Editing an antibody Fv against PTS glucose transporter subunit IIA

The target is PTS glucose transporter subunit IIA from Bacillota: MGIRQLFKNIFGLNDDSIINEEEENLKLEEVIYSPMIGQVKKLSEVSDPTFGQELMGKGIAIEPKQGRVVSPIEGTVKAMVSTKHALALKSNDGVEVLIHVGVDTVNLEGKYFRAYVDQGFHVKVGDLLVEFNIEAIKNEGYDVITSVVVSNTEDYNIVNFTDRKEIKESEPLINVVR

The starting Fv, with its heavy chain (HC) and light chain (LC) each numbered sequentially, is: VH: QVQLQESGAELVRPGASVKLSCKASGYSSSDKLSNWVKQRPGQGLEWIGNINLDNGEINYNQKFKDKATLTVDKSSNTAYIQLSSPTSEDSAVYYCTRFKNIRDYWGQGTTLTVSA VL: DIQLTQSPALMSASPGEKVTMTCSASSSVWLVYWYQQKPRSSPKPWIYLASILASGVPARFSGSGSGTSYSLTISSMEAEDAATYYCQQLSSSIITFGGGTKLELK

Predicted complex (target, then binder):
Amino acid sequence: MGIRQLFKNIFGLNDDSIINEEEENLKLEEVIYSPMIGQVKKLSEVSDPTFGQELMGKGIAIEPKQGRVVSPIEGTVKAMVSTKHALALKSNDGVEVLIHVGVDTVNLEGKYFRAYVDQGFHVKVGDLLVEFNIEAIKNEGYDVITSVVVSNTEDYNIVNFTDRKEIKESEPLINVVR
Amino acid sequence: QVQLQESGAELVRPGASVKLSCKASGYSSSDKLSNWVKQRPGQGLEWIGNINLDNGEINYNQKFKDKATLTVDKSSNTAYIQLSSPTSEDSAVYYCTRFKNIRDYWGQGTTLTVSA
Amino acid sequence: DIQLTQSPALMSASPGEKVTMTCSASSSVWLVYWYQQKPRSSPKPWIYLASILASGVPARFSGSGSGTSYSLTISSMEAEDAATYYCQQLSSSIITFGGGTKLELK
């Protein structure tokens, strides 16, 4: 393309291999930190087959003790769904994380959820992303069990999970290995 | 990179059983749902059904539950759709698709023509 | 069963015009996808999760939505954007497609 050739002409750069090396220099290993405090559950315990059958990727579930979702990675918010019950993130090192609060909570139409970030925002581990009202959601008849999935699981050879039964915000939750 | 290779175009008479295939070039544990989609000439996309590659569960669009039978052969990584008692209404392009996590990918489509 | 209704069924736009098409769901959805299809070609993934552009999709495309109402927008029409666009949702392993919006170059 003309832009790449223009840079070579103006700056005297003659090394297309630099660009290829940067694209291939991904970290071998990355940690995804817990977005919430709660009880660790297997993803298969989520009744929605979208998550319980790993249709969106490998992951883990958390029964939250507090209605808070903090960022599990340093990176960018790629999507905040309109009802604020789910969001997608991509870390600076390439892992993609989808977080979905509850089961069928899209049917609450955003009630009891408040987002503090939106698509395109930059975030650091521990930044508050979403607050939700556990008690109100349960009173409406919905579960709050939360799915945390690696939505680009196919990029990794190994996805390891914490063996803890309880977890705090920003503790290591998932480890991915290329 | 996974690629879907579908069986070639078919011309059949009404009532003749027909079975279309879709072979993936490589298996990945991320491949969860194998779908079939129908598109008649000049018309939109219709989901026929899917099969879960891990546990074998099948979901059909109610419209197609008595028309289509979905199977998979895991040893050859091939998904199949069998159409019972084809009529001219079954003349269409049939796509196989697979969800790989949040993303999906599509085969090139197989044209089925049912003519008397 | 969730039904998706796309509007309009047919539209045209001149180069440089802003294009917006909609997808309405019979109940709230969140796993919303868009596909671009040109004649004699398979549908191509275009937008994931309502707003994430698939690889290679030009930045002039965007997706947005709220509960039961989703849209695909082209900020400035180009000739290559003439195609049919389908929305799709996934829920409980069930897929639904909209009827499509055919976008023609004026």
């Amino acid at each position: 393309m003309g832009i790449r050739q223009l840079f070579k002409n103006i700056f005297g750069l003659n090394d297309d291999s630099i660009i290829n090396e940067e694209e291939e220099n991904l970290k071998l290993e990355e940690v995804i930190y817990s977005p919430m405090i709660g009880q660790v559950k297997k993803l298969s315990e989520v009744s929605d087959p979208t998550f319980g059958q790993e249709l969106m990727g490998k992951g883990i579930a958390i029964e939250p003790k507090q209605g808070r979702v903090v960022s599990p990675i340093e990176g960018t918010v790629k999507a905040m769904v309109s009802t604020k019950h789910a969001l997608a993130l991509k870390s600076n090192d390439g892992v993609e994380v989808l977080i979905h609060v509850g089961v069928d909570t899209v049917n609450l139409e955003g009630k009891y959820f408040r987002a503090y970030v939106d698509q395109g925002f930059h975030v650091k581990v521990g930044d508050l992303l979403v607050e939700f009202n556990i008690e109100a959601i349960k009173n409406e008849g919905y579960d709050v069990i939360t799915s945390v999935v690696v939505s680009n699981t196919e990029d990794y050879n190994i996805v390891n999970f914490t063996d803890r039964k309880e977890i705090k915000e920003s503790e290591p939750l998932i480890n991915v290995v290329r | 990179q996974v690629q879907l290779q579908e069986s070639g175009a078919e011309l059949v008479r009404p009532g003749a059983s027909v079975k279309l295939s879709c072979k993936a070039s490589g298996y990945s544990s991320s491949d969860k749902l194998s779908n079939w989609v129908k598109q008649r000439p000049g018309q939109g996309l219709e989901w026929i059904g899917n099969i879960n590659l891990d546990n074998g569960e099948i979901n059909y669009n109610q419209k197609f539950k008595d028309k289509a039978t979905l199977t998979v052969d895991k040893s050859s990584n091939t998904a199949y759709i069998q159409l019972s008692s084809p009529t001219s209404e079954d003349s269409a392009v049939y796509y196989c698709t697979r969800f790989k996590n949040i993303r999906d990918y599509w085969g090139q489509g197989t044209t089925l023509t049912v003519s008397a | 069963d969730i039904q998706l209704t796309q509007s309009p069924a047919l539209m045209s736009a001149s180069p440089g015009e802003k294009v917006t098409m909609t997808c309405s769901a019979s109940s709230s959805v969140w796993l919303v996808y868009w596909y671009q299809q040109k004649p004699r070609s398979s549908p191509k993934p275009w937008i994931y999760l309502a707003s994430i552009l698939a690889s290679g999709v030009p930045a002039r495309f965007s997706g947005s939505g709220s509960g039961t109402s989703y849209s695909l927008t082209i900020s400035s029409m180009e000739a290559e954007d003439a195609a049919t666009y389908y929305c799709q949702q996934l829920s409980s392993s069930i897929i639904t497609f909209g009827g499509g919006t055919k976008l023609e170059l004026k």

All structures and binding outcomes here are computed, with no measurements behind them.

Trial 1 is HC K100→L + LC S93→V. HC K100, in CDR-H3, rests against target E154, while LC S93, in CDR-L3, grazes target P49, Q53 and L55. The variant is predicted to bind far worse than the start, which remains the working design. It cannot be placed reliably on the target. Losing a positive charge beside a glutamate may matter, but the edits cannot be judged separately.

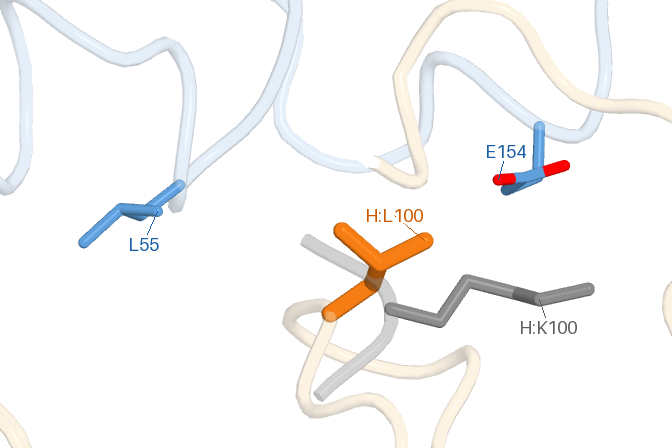
HC K100→L near target L55 and E154, with the old side chain gray, the new one orange and target residues blue. Here and below, any dashes link polar atoms that lie close in one sampled model; the discussion ignores those that don't recur across predictions.

Trial 2 is HC K32→R + HC N101→H. HC K32, in CDR-H1, forms a salt bridge with target E54 and touches L55. HC N101 lies against target M56, G57 and S151 and hydrogen-bonds to E154. The prediction is sharply reduced binding, so both edits are dropped. No dependable pose emerges. Both replacements are larger, and either might disturb a close fit.

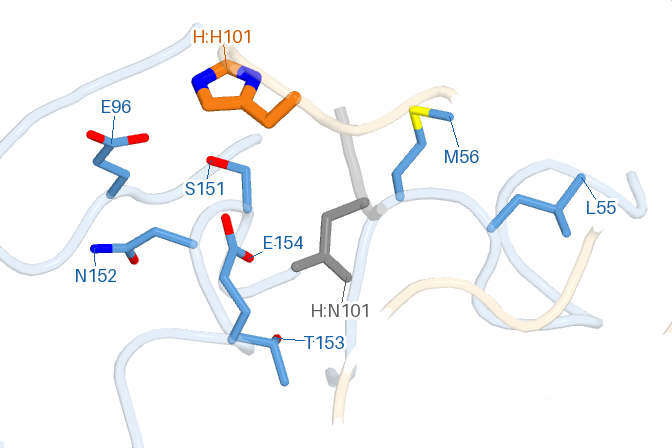
HC N101→H, overlaid on the earlier pose, with target M56, S151 and E154 among its neighbors.

Trial 3 is LC S28→R + LC L49→I. LC S28, in CDR-L1, touches target V106 and hydrogen-bonds to E109; LC L49, in CDR-L2, contacts target A79. The pair is predicted to be highly detrimental and is set aside. The arginine gains a salt bridge to target E109 and reaches N107 but leaves V106, while the isoleucine loses target A79 and only brushes L98. Lost nonpolar contact may outweigh the new charge pair.

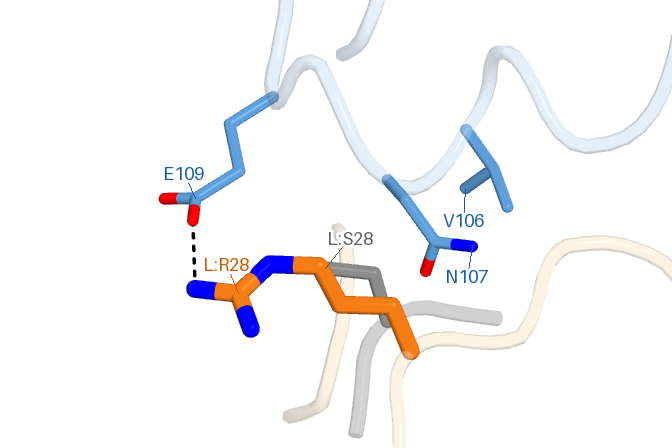
LC S28→R with target V106, N107 and E109.

Trial 4 is HC N101→K alone, replacing the asparagine that sits by target M56 and hydrogen-bonds to E154. The computed verdict is strongly destabilizing for binding, and the asparagine stays. The model finds no convincing pose. Although lysine could in principle pair with the glutamate, this site probably suits a short, neutral amide.

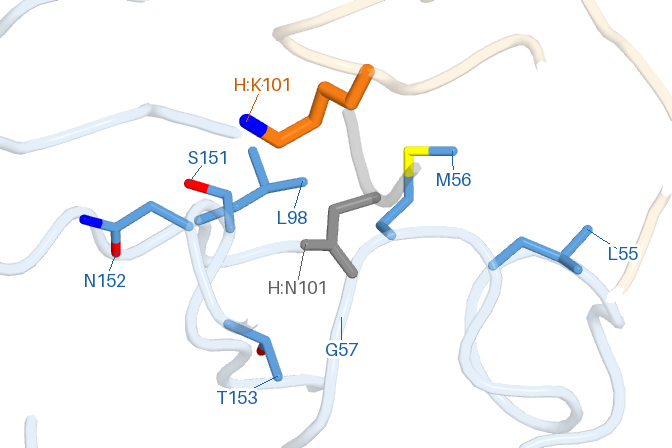
HC N101→K, overlaid on the earlier pose, near target M56, G57 and S151.

Trial 5 is LC I52→L, at a CDR-L2 residue that leans on target K78 and A79. The edit is modelled as very unfavorable and is not kept. With no trustworthy pose, contacts cannot explain so large an effect from moving one side-chain branch.

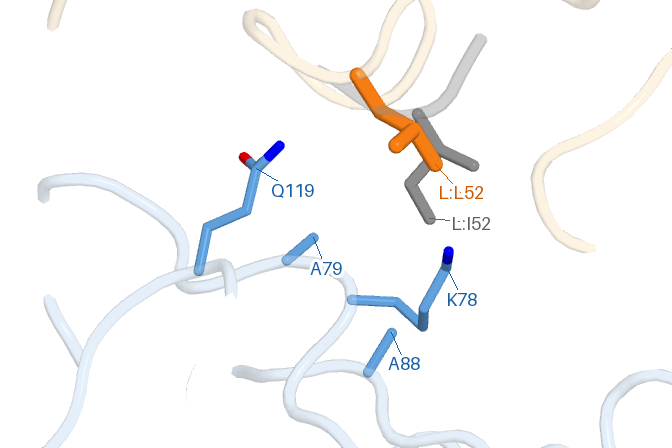
LC I52→L with target K78, A79, A88 and Q119.

Trial 6 is LC S28→D + LC L49→P, revisiting the serine by target V106 and E109 and the leucine on target A79. This variant is expected to bind far worse, so the working design is unchanged. Its placement is uncertain. Aspartate could repel target E109 and proline could distort CDR-L2, but neither effect is isolated.

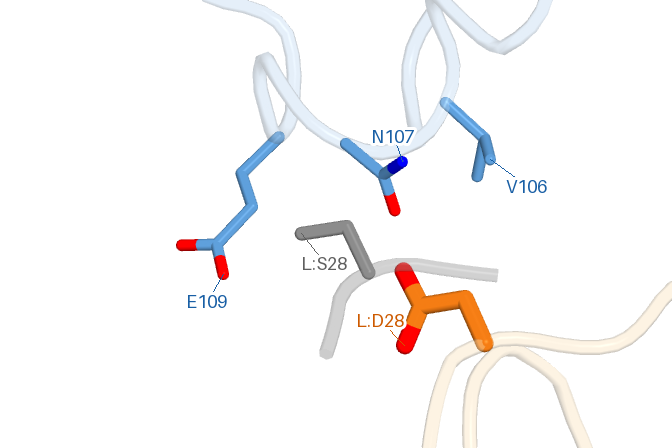
LC S28→D with target V106, N107 and E109.

Trial 7 is HC S30→V, where the CDR-H1 serine only skims target T153 and E154. The prediction is reduced binding, and the serine stays. Valine settles against target T153, but HC N101 loses contact with target G57, suggesting that the local gain shifts a neighboring loop.

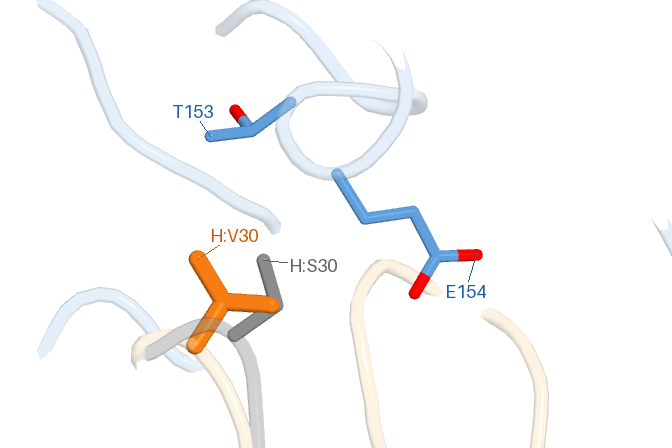
HC S30→V with target T153 and E154.

Trial 8 is LC S28→K alone, replacing the serine that meets target V106 and E109. It is predicted to be detrimental to binding and is dropped. Like arginine, lysine forms a salt bridge with target E109 and gives up V106. A small residue seems to fit better here, perhaps because a flexible salt bridge repays little of the cost of shedding water.

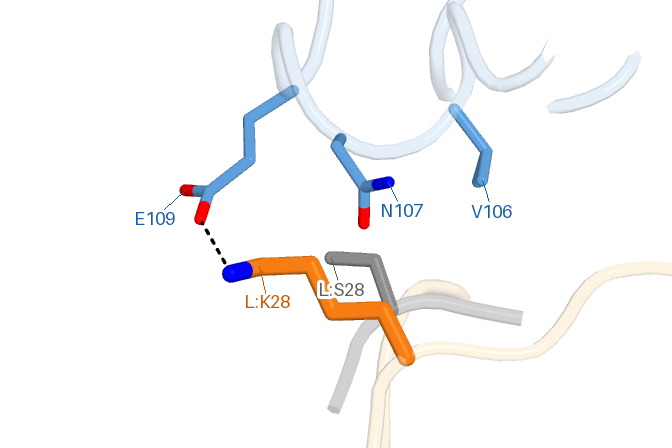
LC S28→K with target V106, N107 and E109.

Trial 9 is LC S91→R + LC S92→R, in CDR-L3. LC S91 has no consistent target contact, and LC S92 just brushes target P49 and T50. The computed verdict is stabilizing for binding, and this variant becomes the working design. Both arginines form salt bridges with target D104. LC R91 also hydrogen-bonds to target N107, and LC R92 lies against target D48 and P49. Long, positive side chains apparently reach an acidic patch that the serines cannot, though the credit belongs to the pair.

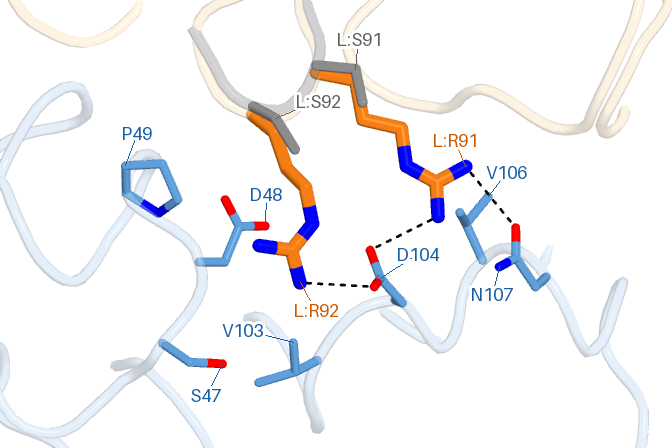
LC S91→R + LC S92→R near target D48, P49, D104 and N107.

Trial 10 is HC N52→S + LC W30→T. HC N52, in CDR-H2, hydrogen-bonds to target Q53, and LC W30, in CDR-L1, nestles among target F51, H85, A86, L98, H100 and V106. The pair is modelled as very unfavorable against the new working design and is discarded. The serine loses hold of the target, while threonine touches just target V81 and H85, hydrogen-bonding to the latter. CDR-L3 gains contacts with target T50, but LC S28 loses its hydrogen bond to target E109 and LC L49 leaves target A79. Both the vacated hydrophobic patch and the lost hydrogen bonds may contribute.

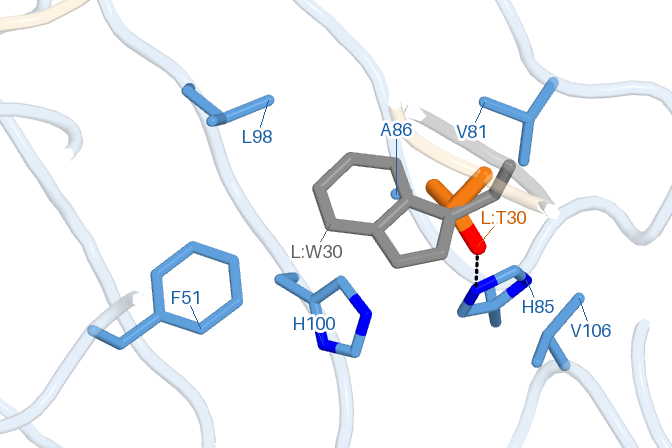
LC W30→T with target F51, V81, H85, A86, L98, H100 and V106.

Trial 11 is LC W30→L alone, at the same tryptophan spanning target F51, L98, V106 and their neighbors. The variant is predicted to bind far worse, so tryptophan stays. Leucine reaches only target V81, A86 and H100. HC N101 gains target T153, but LC S28, L49 and S51 lose their links to target E109, A79 and Q119, respectively. Hydrophobicity alone seems insufficient: the broad ring probably fills the patch and seats the surrounding loops.

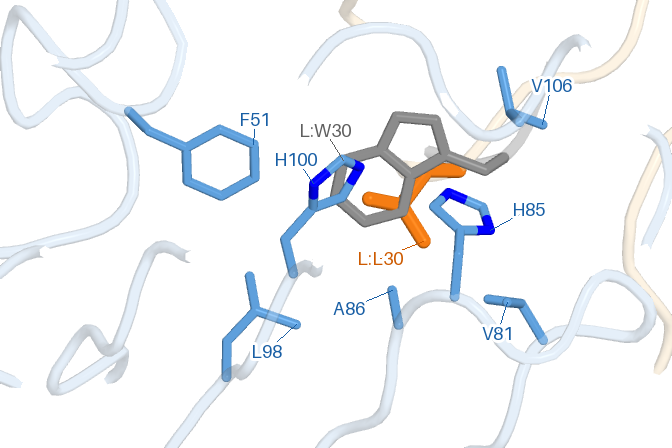
LC W30→L with target F51, V81, H85, A86, L98, H100 and V106.

Trial 12 is LC L90→Y + LC S93→K. In CDR-L3, LC L90 grazes target M56, and LC S93 grazes target P49 and L55. The prediction is greatly reduced binding, and neither edit is kept. No reliable pose shows why. A hydroxyl or a charge beside these nonpolar residues could be costly.

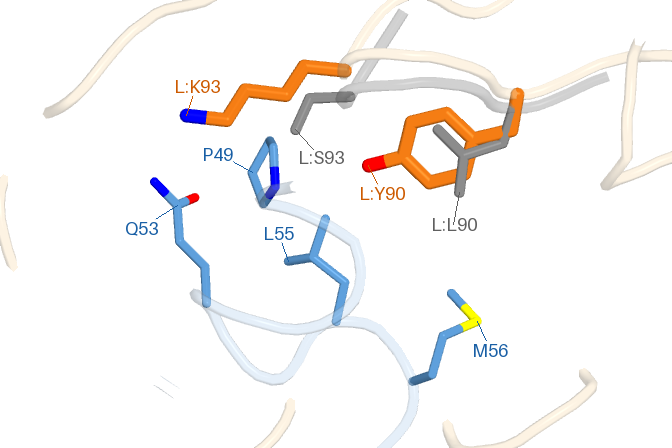
LC L90→Y + LC S93→K, overlaid on the earlier pose, with target P49, Q53, L55 and M56.

Trial 13 is HC G56→L, at a CDR-H2 glycine with no lasting target contact. The edit is predicted to be beneficial for binding and joins the working design. Leucine makes no lasting contact either, so contacts do not explain the gain. An effect on loop shape or flexibility is possible.

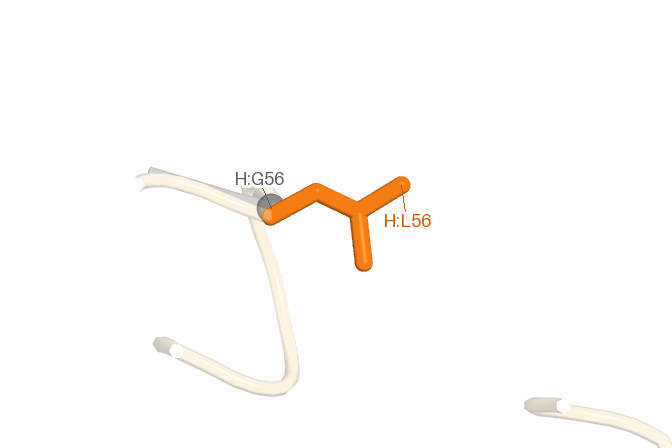
HC G56→L, with no target residue near enough to draw.

Trial 14 is LC L90→F, replacing the leucine that lightly touches target M56. The computed verdict is roughly neutral for binding, and leucine stays. Phenylalanine presses against target L55 and M56, so there appears to be room for a ring, but the added contact brings no clear benefit.

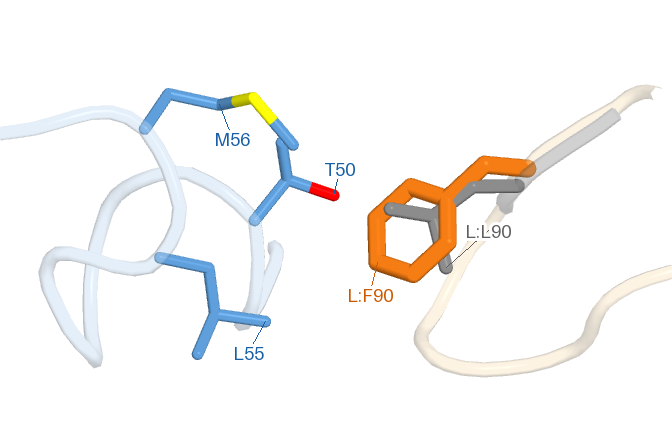
LC L90→F with target T50, L55 and M56.

The best design overall carries HC G56→L + LC S91→R + LC S92→R. Its interface is modelled with confidence, and it is predicted to bind far better than the start: VH: QVQLQESGAELVRPGASVKLSCKASGYSSSDKLSNWVKQRPGQGLEWIGNINLDNLEINYNQKFKDKATLTVDKSSNTAYIQLSSPTSEDSAVYYCTRFKNIRDYWGQGTTLTVSA VL: DIQLTQSPALMSASPGEKVTMTCSASSSVWLVYWYQQKPRSSPKPWIYLASILASGVPARFSGSGSGTSYSLTISSMEAEDAATYYCQQLRRSIITFGGGTKLELK

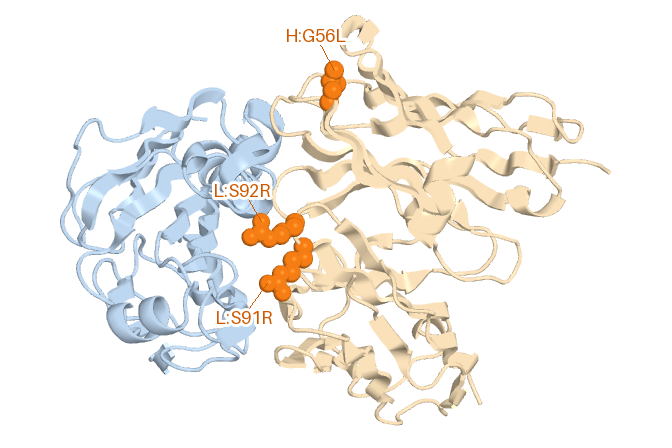
The final complex, with the target pale blue, the binder pale orange and side chains that differ from the start as orange spheres.

Against this target, the predictions favor tryptophan at LC 30, covering the patch around target F51, H85, L98 and V106, and paired arginines at LC 91 and 92, reaching target D104. They also favor asparagine at HC 101 between target M56 and E154, a small serine at LC 28, isoleucine at LC 52 and, for unclear reasons, leucine at HC 56. Other contacts persist without being tested singly, including HC K32 and R103 with target E54 and E96, HC N52 with target Q53, HC K100 with target E154, and LC L49 with target A79.

The predictions disfavor shrinking LC W30, putting lysine at HC 101 or leucine at LC 52, and trading the fit of LC S28 for a salt bridge. In these models, added charge helps where it brings new contacts from positions that previously had few to lose.